Mutational analysis of a nanobody against a bacterial plasmid stabilization system protein

The target was a bacterial plasmid stabilization system protein, or possibly one domain of it: MVIYRTDDFLHDVEKLPTEAKRLLKKQEAIFIKSWLDPRLHVKKLKGFEGVYSIRITRRYRVLFYFRAKDAVFFAVGHRKEIYKRK

The starting nanobody, numbered sequentially rather than by an antibody scheme, was: QVQLVESGGGLVQAGGSLRLSCAASGRNFRFMLMGWFRQAPGKEREFVAAILVPDGSTYYADSVKGRFTISRDNAKNTVYLQMNSLKPEDTAVYYCAASNSVVYPRLTPSTVNYWGQGTQVTVSS

Predicted complex (target, then binder):
């Protein structure tokens, strides 16, 4: 499995705290081996078909979807902001 | 609920240009497949262009490739259709459309969850 990272995702990564960036790399390594690994805490985003989240830290999440057999990471940020409905 | 509001339609001479805008009110613009359909009198609504907002991928009907450009402004929750080299055959009501699904990145009338009210584009010869 290959992780494709959008430009918006890369921009989001630049804003992360240093420790969150390090933990992101660890979670990406787990994801490549098995995206359903319990350590990722995968959740399906309610109200949208095909959008998922994984946990990076207590506070930070990655949003992704699948294109063919590959994953597309398109956002990362604080859980209170990344799901913004307001 | 997502509401879509089109603007930018009007009357233009053949060879001219127009820019349509579709502002999405509500939430979750960043999770949508958005685009444009058009309907000429007596014809079925046909696909024009789409953008997968999460990654910016774009898709066009063959009849508009090279003339029309779809784009997004995430800060304004807005999708644009730049229409250049307009022809009388482009005359139609243009509808903004949105889908909540990224699993099937094809925008069809059956996959559209939200429609705009439509904006008239008239291209005179």

All structures and effects on binding were computed, not measured.

The first step was P54I, in the binder's CDR2, and its predicted effect was much stronger binding. Like the proline before it, I54 lay against target Y65 and F74. Elsewhere, binder R30 and N74 let go of target D8, R30 reached target R85 and the backbone of I82, and binder N77 formed a hydrogen bond to target K86. The branched aliphatic side chain may have fitted the aromatic rings better, although these rearrangements could also have contributed. The variant became the baseline.

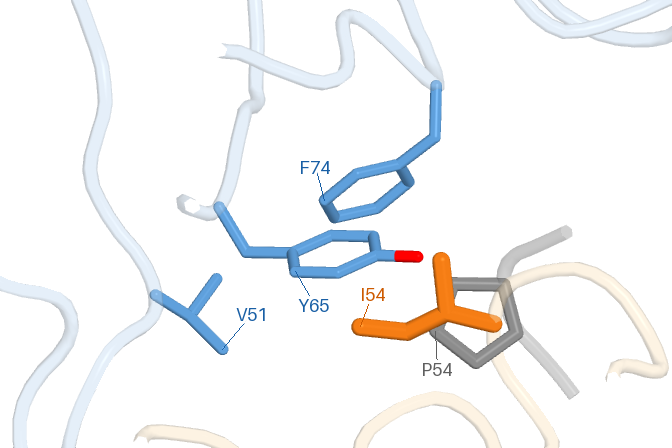
P54I beside target V51, Y65 and F74, with the old side chain in gray, the new one in orange and target residues in blue. Here and below, any dashes link polar atoms that lie close in one sampled model; some don't hold up in repeat predictions, and the text doesn't count them.

Under S101Y, in CDR3, predicted binding was far worse. The serine had rested against target E49 and formed a hydrogen bond with it, whereas the tyrosine variant could not be placed reliably on the target. Tyrosine also carries a hydroxyl, but at the end of a bulky ring that probably could not reproduce the short-range contact. S101 was retained.

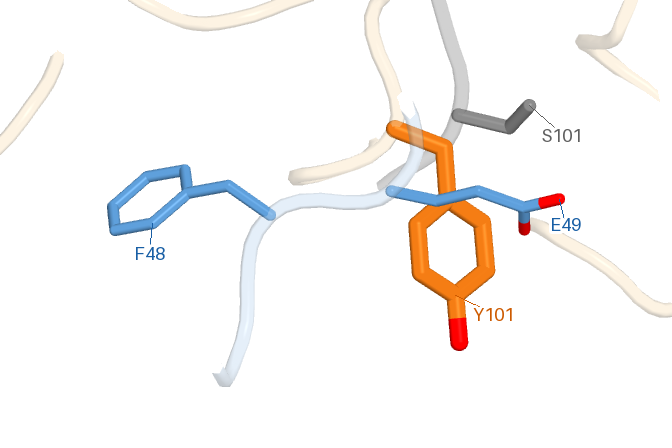
S101Y with target F48 and E49.

The N28D+L52I+V103A variant, with a mutation in each CDR, was built from the baseline and was predicted to be the stronger binder. Each position kept its partner on the target: D28 met F48, I52 met Y65 and A103 met E49. Binder F31 gained contact with target V51, while binder N77 lost its hydrogen bond to target K86. A subtle improvement in fit was plausible, but no single mutation could be credited. All three were carried forward.

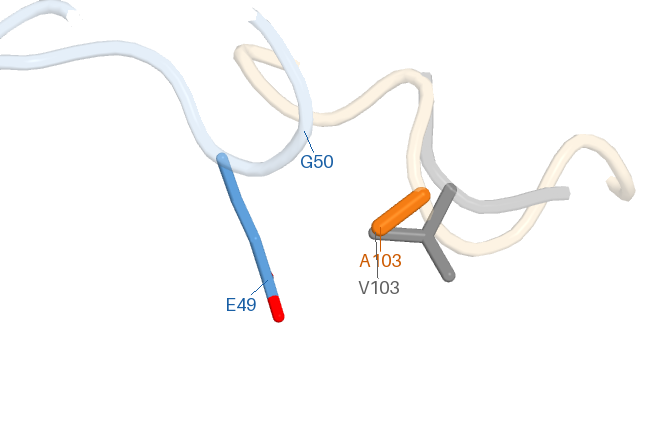
V103A with target E49 and G50.

In terms of modelled binding, F31W in CDR1 made the nanobody inferior to the baseline. F31 had occupied a hydrophobic patch formed by target L45, F48, V51, L63 and F74. Tryptophan reached the same residues except V51, and the neighboring binder R30 lost its hydrogen bond to the backbone of target I82. The larger indole probably sat less well in the patch and disturbed the loop, so F31 stayed.

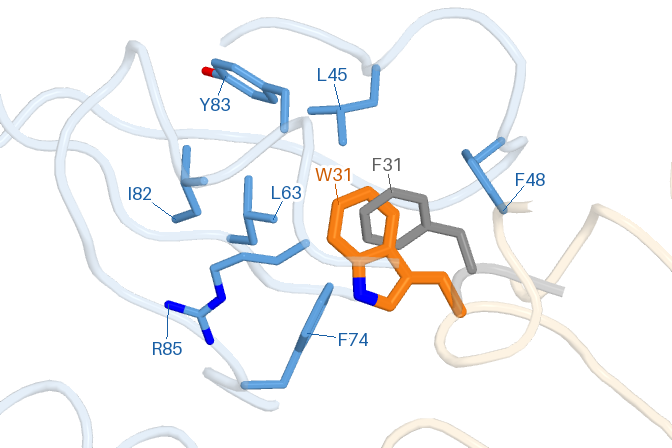
F31W among target residues including L45, F48, L63, F74 and I82.

The expected effect of the next step, S57P in CDR2, was stronger binding. The serine's hydrogen bond to target R67 gave way to packing of the proline ring against that residue, and binder N77 gained a hydrogen bond to target R85. Proline restricts the backbone, so it may have steadied the loop while offering a nonpolar surface to the long arginine side chain. P57 entered the baseline.

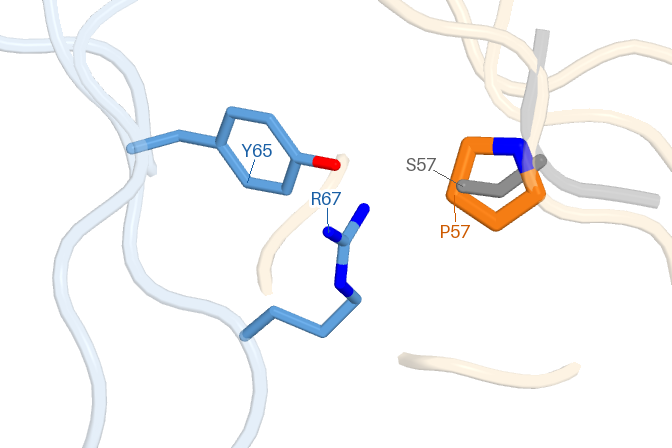
S57P with target Y65 and R67.

Under D28W+R30F+I54W, spanning CDR1 and CDR2, computed binding was far worse. The nanobody shifted on the target. Where R30 had bonded to the backbone of target I82, F30 lay against target F48, L63, F74 and Y83, and binder F31 lost its hold on target L45, F48 and L63. W28 met target K84, W54 touched target D8 as well as Y65 and F74, and binder M32 moved onto target V51, Y65 and F74. The added rings apparently displaced F31 without compensating for it, though their separate effects were unresolved. None was kept.

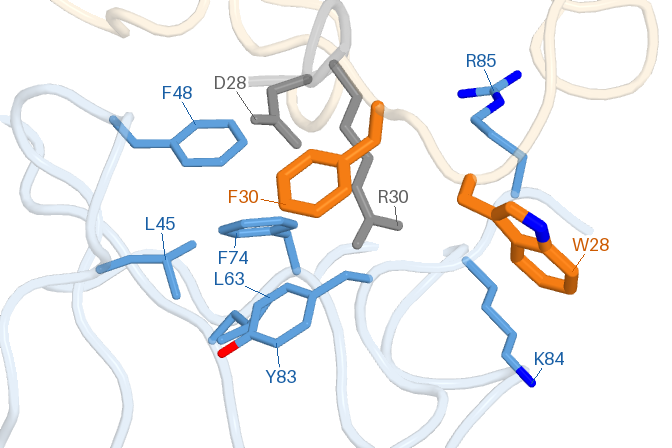
R30F and D28W with target residues including F48, L63, F74, Y83 and K84.

The D28G+I54P+V102A variant was built from the same baseline and was modelled as much the weaker binder. It yielded no dependable complex. In the baseline, D28 had only grazed target F48 and Y83, but I54 had covered target Y65 and F74, and V102 in CDR3 had rested on target G50 and Y65. Reduced nonpolar packing around Y65 was one possible cause, although this step could not apportion the loss. The baseline was unchanged.

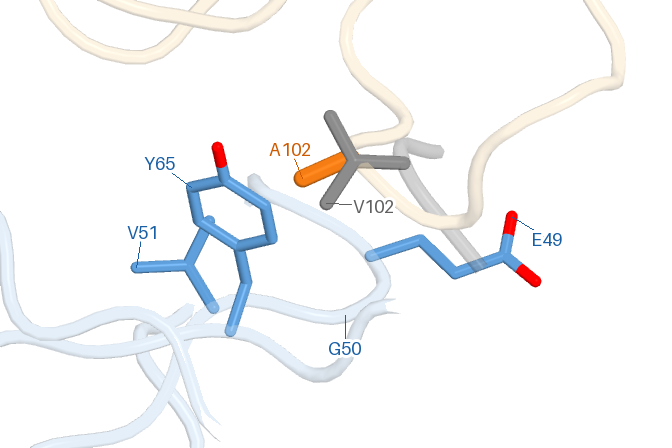
V102A with target E49, G50, V51 and Y65.

For predicted binding, V102K left the nanobody far inferior to the baseline. The valine had paired its backbone with that of target E49 while its side chain lay on target G50 and Y65. No credible binding geometry emerged for the lysine variant. A long, charged side chain was presumably ill suited to this close packing, even with the acidic E49 nearby. The mutation was discarded.

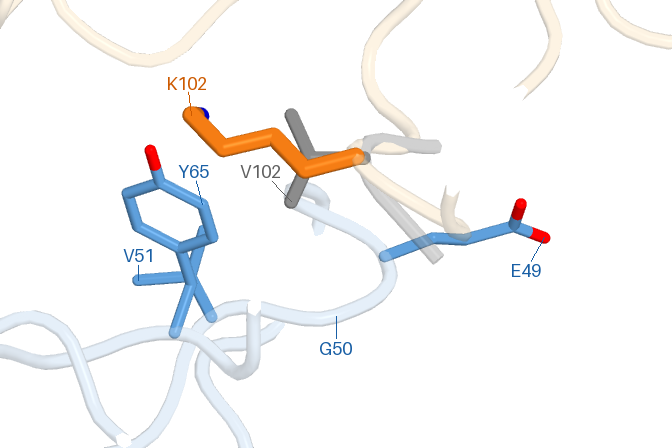
V102K with target E49, G50, V51 and Y65.

The predicted effect of I54F, in CDR2, was much weaker binding. Phenylalanine still touched target Y65 and F74, as isoleucine had, and binder N77 lost its hydrogen bond to target R85. These contacts did not readily explain so large a drop. A flat, rigid ring may have fitted against the target's aromatic residues less well than a compact aliphatic group. I54 was retained.

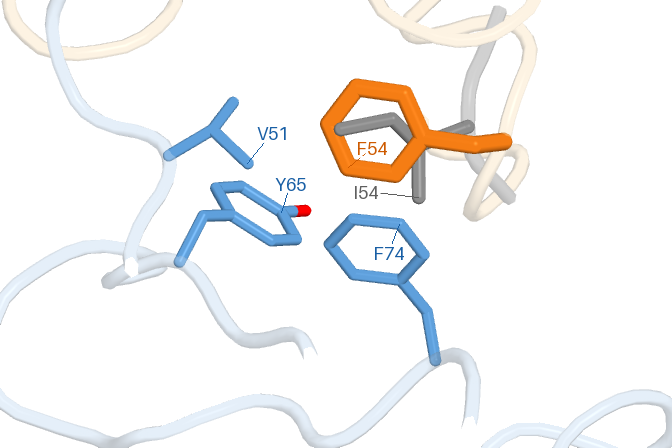
I54F with target V51, Y65 and F74.

Under V102P, in CDR3, modelled binding was worse. Proline kept contact with target Y65 and exchanged G50 for V51, but the backbone hydrogen bond between position 102 and target E49 disappeared. Binder S101 now bonded to the backbone of E49 in place of its earlier hydrogen bond, and binder M32 and N77 lost contact with target F48 and R85, respectively. Proline has no amide hydrogen to donate and constrains the chain, either of which could have upset the backbone pairing. V102 remained.

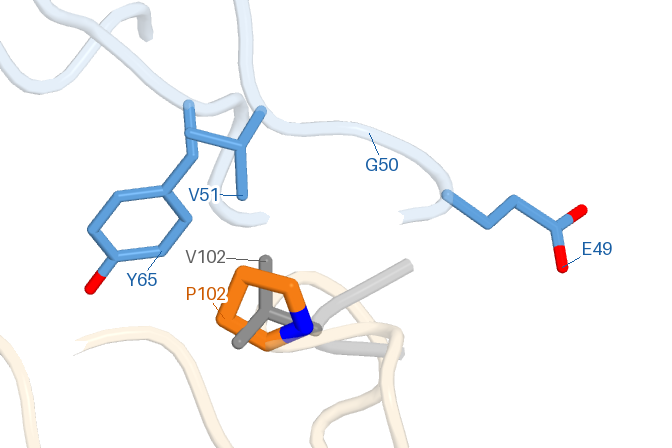
V102P with target E49, G50, V51 and Y65.

The D55S variant, altered in CDR2, was built next and was predicted to be by far the weaker binder. D55 had formed a salt bridge with target R67 and a hydrogen bond with target Y65, while also packing against T6 and Y65. The variant's position on the target was too uncertain to assign contacts. Serine is shorter and uncharged, so loss of the salt bridge was a reasonable explanation. The baseline kept D55.

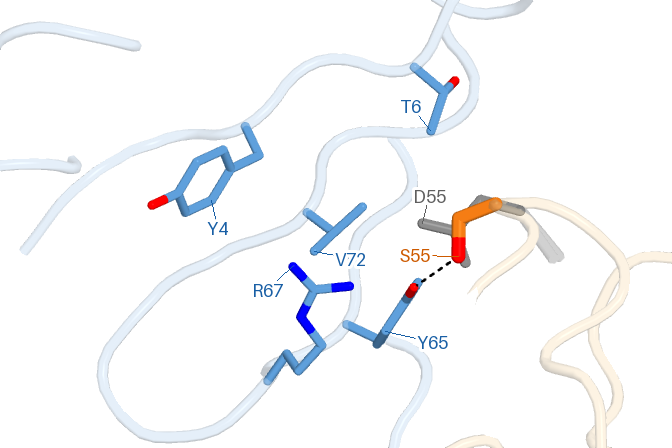
D55S with target Y4, T6, Y65, R67 and V72.

In terms of computed binding, D28T in CDR1 made the nanobody superior to the baseline. Aspartate had only brushed target F48 and Y83, whereas threonine settled against F48. Binder R30 gained a hydrogen bond to the backbone of target R85 and contact with K86, although it also approached the positive charge of R85. Binder M32 and N77 lost their contacts with target F48 and R85, respectively. A neutral, methyl-bearing side chain probably suited the aromatic surface better than a carboxylate. T28 was carried forward.

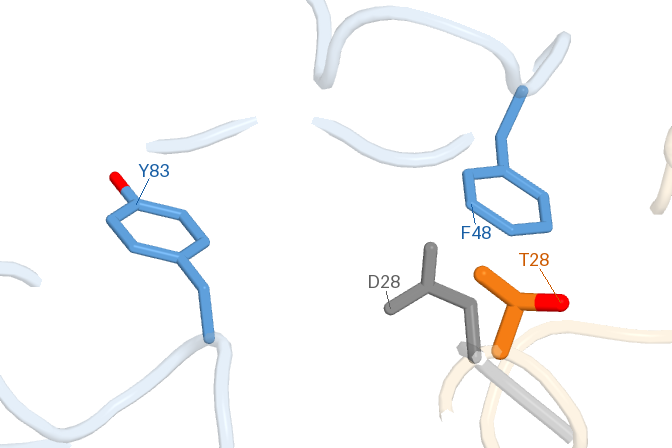
D28T with target F48 and Y83.

D55S was then applied to the baseline carrying T28, and its predicted effect was much weaker binding. This time the contacts could be examined. S55 kept the hydrogen bond and packing with target Y65 but lost the salt bridge to R67 and the contact with T6, and binder P57 also came away from R67. Hydrogen bonding to Y65 thus appeared insufficient, which pointed to the aspartate's charge as an important contribution. The mutation was not kept.

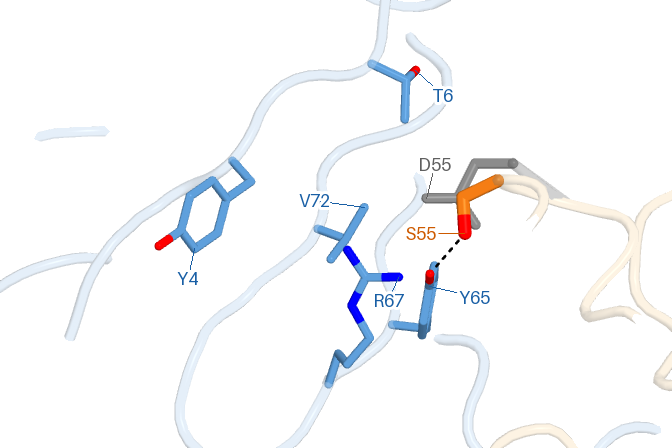
D55S with the surrounding target residues Y4, T6, Y65, R67 and V72.

Under I54P, which restored the starting residue in CDR2, predicted binding was far worse. Isoleucine had packed against target Y65 and F74, and without it no trustworthy complex was obtained, even though the starting design had been modelled on the target with proline here. The outcome agreed with the first step and suggested that the intervening mutations had not made the isoleucine dispensable. I54 stayed.

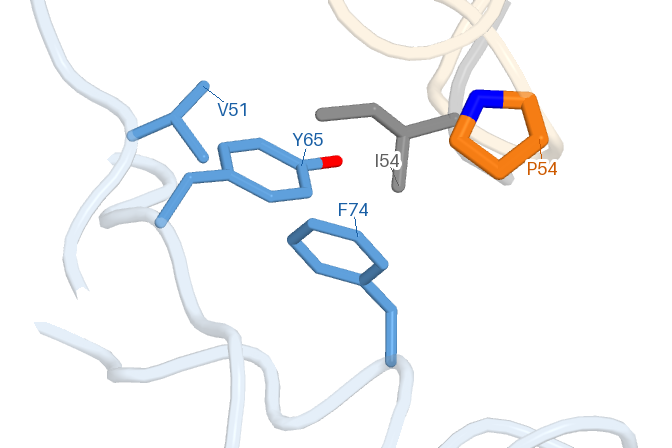
I54P, laid onto the earlier design's pose, with target V51, Y65 and F74.

The A103I variant, altered in CDR3, was built from the baseline and was computed to be neither clearly stronger nor clearly weaker. Alanine had touched target E49 and shared a backbone hydrogen bond with it. Isoleucine lacked that bond but extended its packing from E49 to G50, and the two changes may have roughly cancelled. A103 was retained.

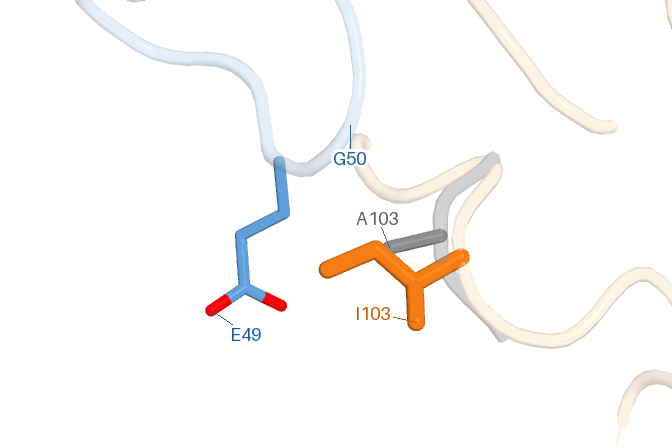
A103I with target E49 and G50.

For modelled binding, P57G in CDR2 made the nanobody inferior to the baseline. Proline had leaned on target R67, which glycine scarcely reached, and binder D55 lost contact with target T6. Glycine offers no side chain and loosens the backbone, so this result, like the earlier comparison with serine, suggested that proline supplied useful packing, rigidity or both. P57 was kept.

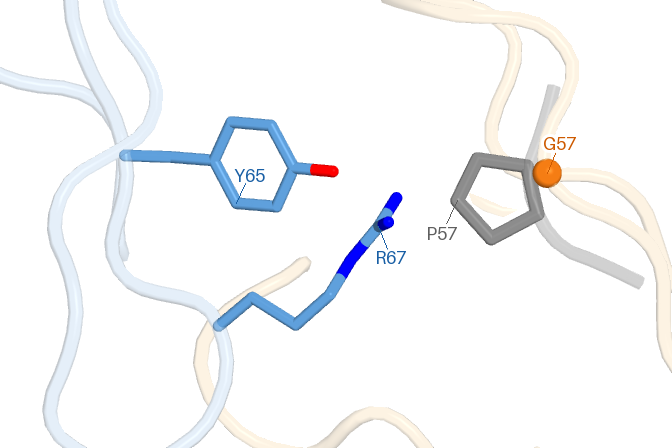
P57G with target Y65 and R67.

The best design overall carried N28T+L52I+P54I+S57P+V103A relative to the starting nanobody and was predicted to bind far better, with a confidently modelled interface. Its sequence was: QVQLVESGGGLVQAGGSLRLSCAASGRTFRFMLMGWFRQAPGKEREFVAAIIVIDGPTYYADSVKGRFTISRDNAKNTVYLQMNSLKPEDTAVYYCAASNSVAYPRLTPSTVNYWGQGTQVTVSS

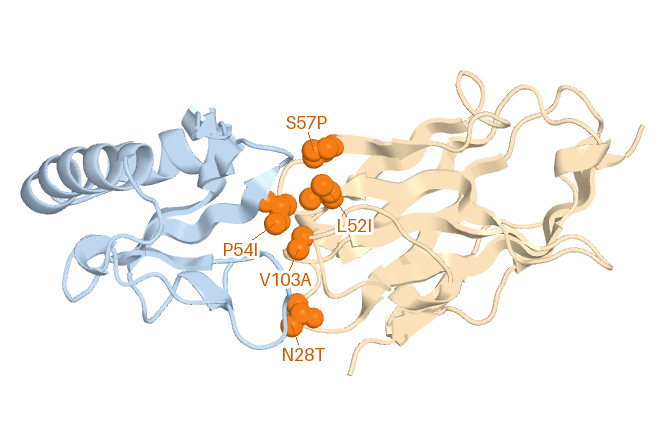
The whole final complex, with the target in pale blue, the binder in pale orange and the side chains that differ from the start as orange spheres.

Taken together, the predictions favored a binder that covered the target's hydrophobic surface with side chains of closely matched size. In CDR1, this meant phenylalanine at 31 for the patch around target F48, L63 and F74, and a small, neutral threonine at 28 beside F48. Binder R30 reached the backbone of target I82 and R85, though it was never mutated alone. In CDR2, the predictions favored isoleucine at 54 against target Y65 and F74, with an acidic residue at 55 and proline at 57 engaging target R67. In CDR3, they favored a small polar serine at 101 and a compact valine at 102 whose backbone could pair with target E49, while 103 accepted either alanine or isoleucine. The changes they disfavored were larger aromatic residues at 31, 54 or 101, proline at 54 or 102, lysine at 102, glycine at 57 and loss of the negative charge at 55.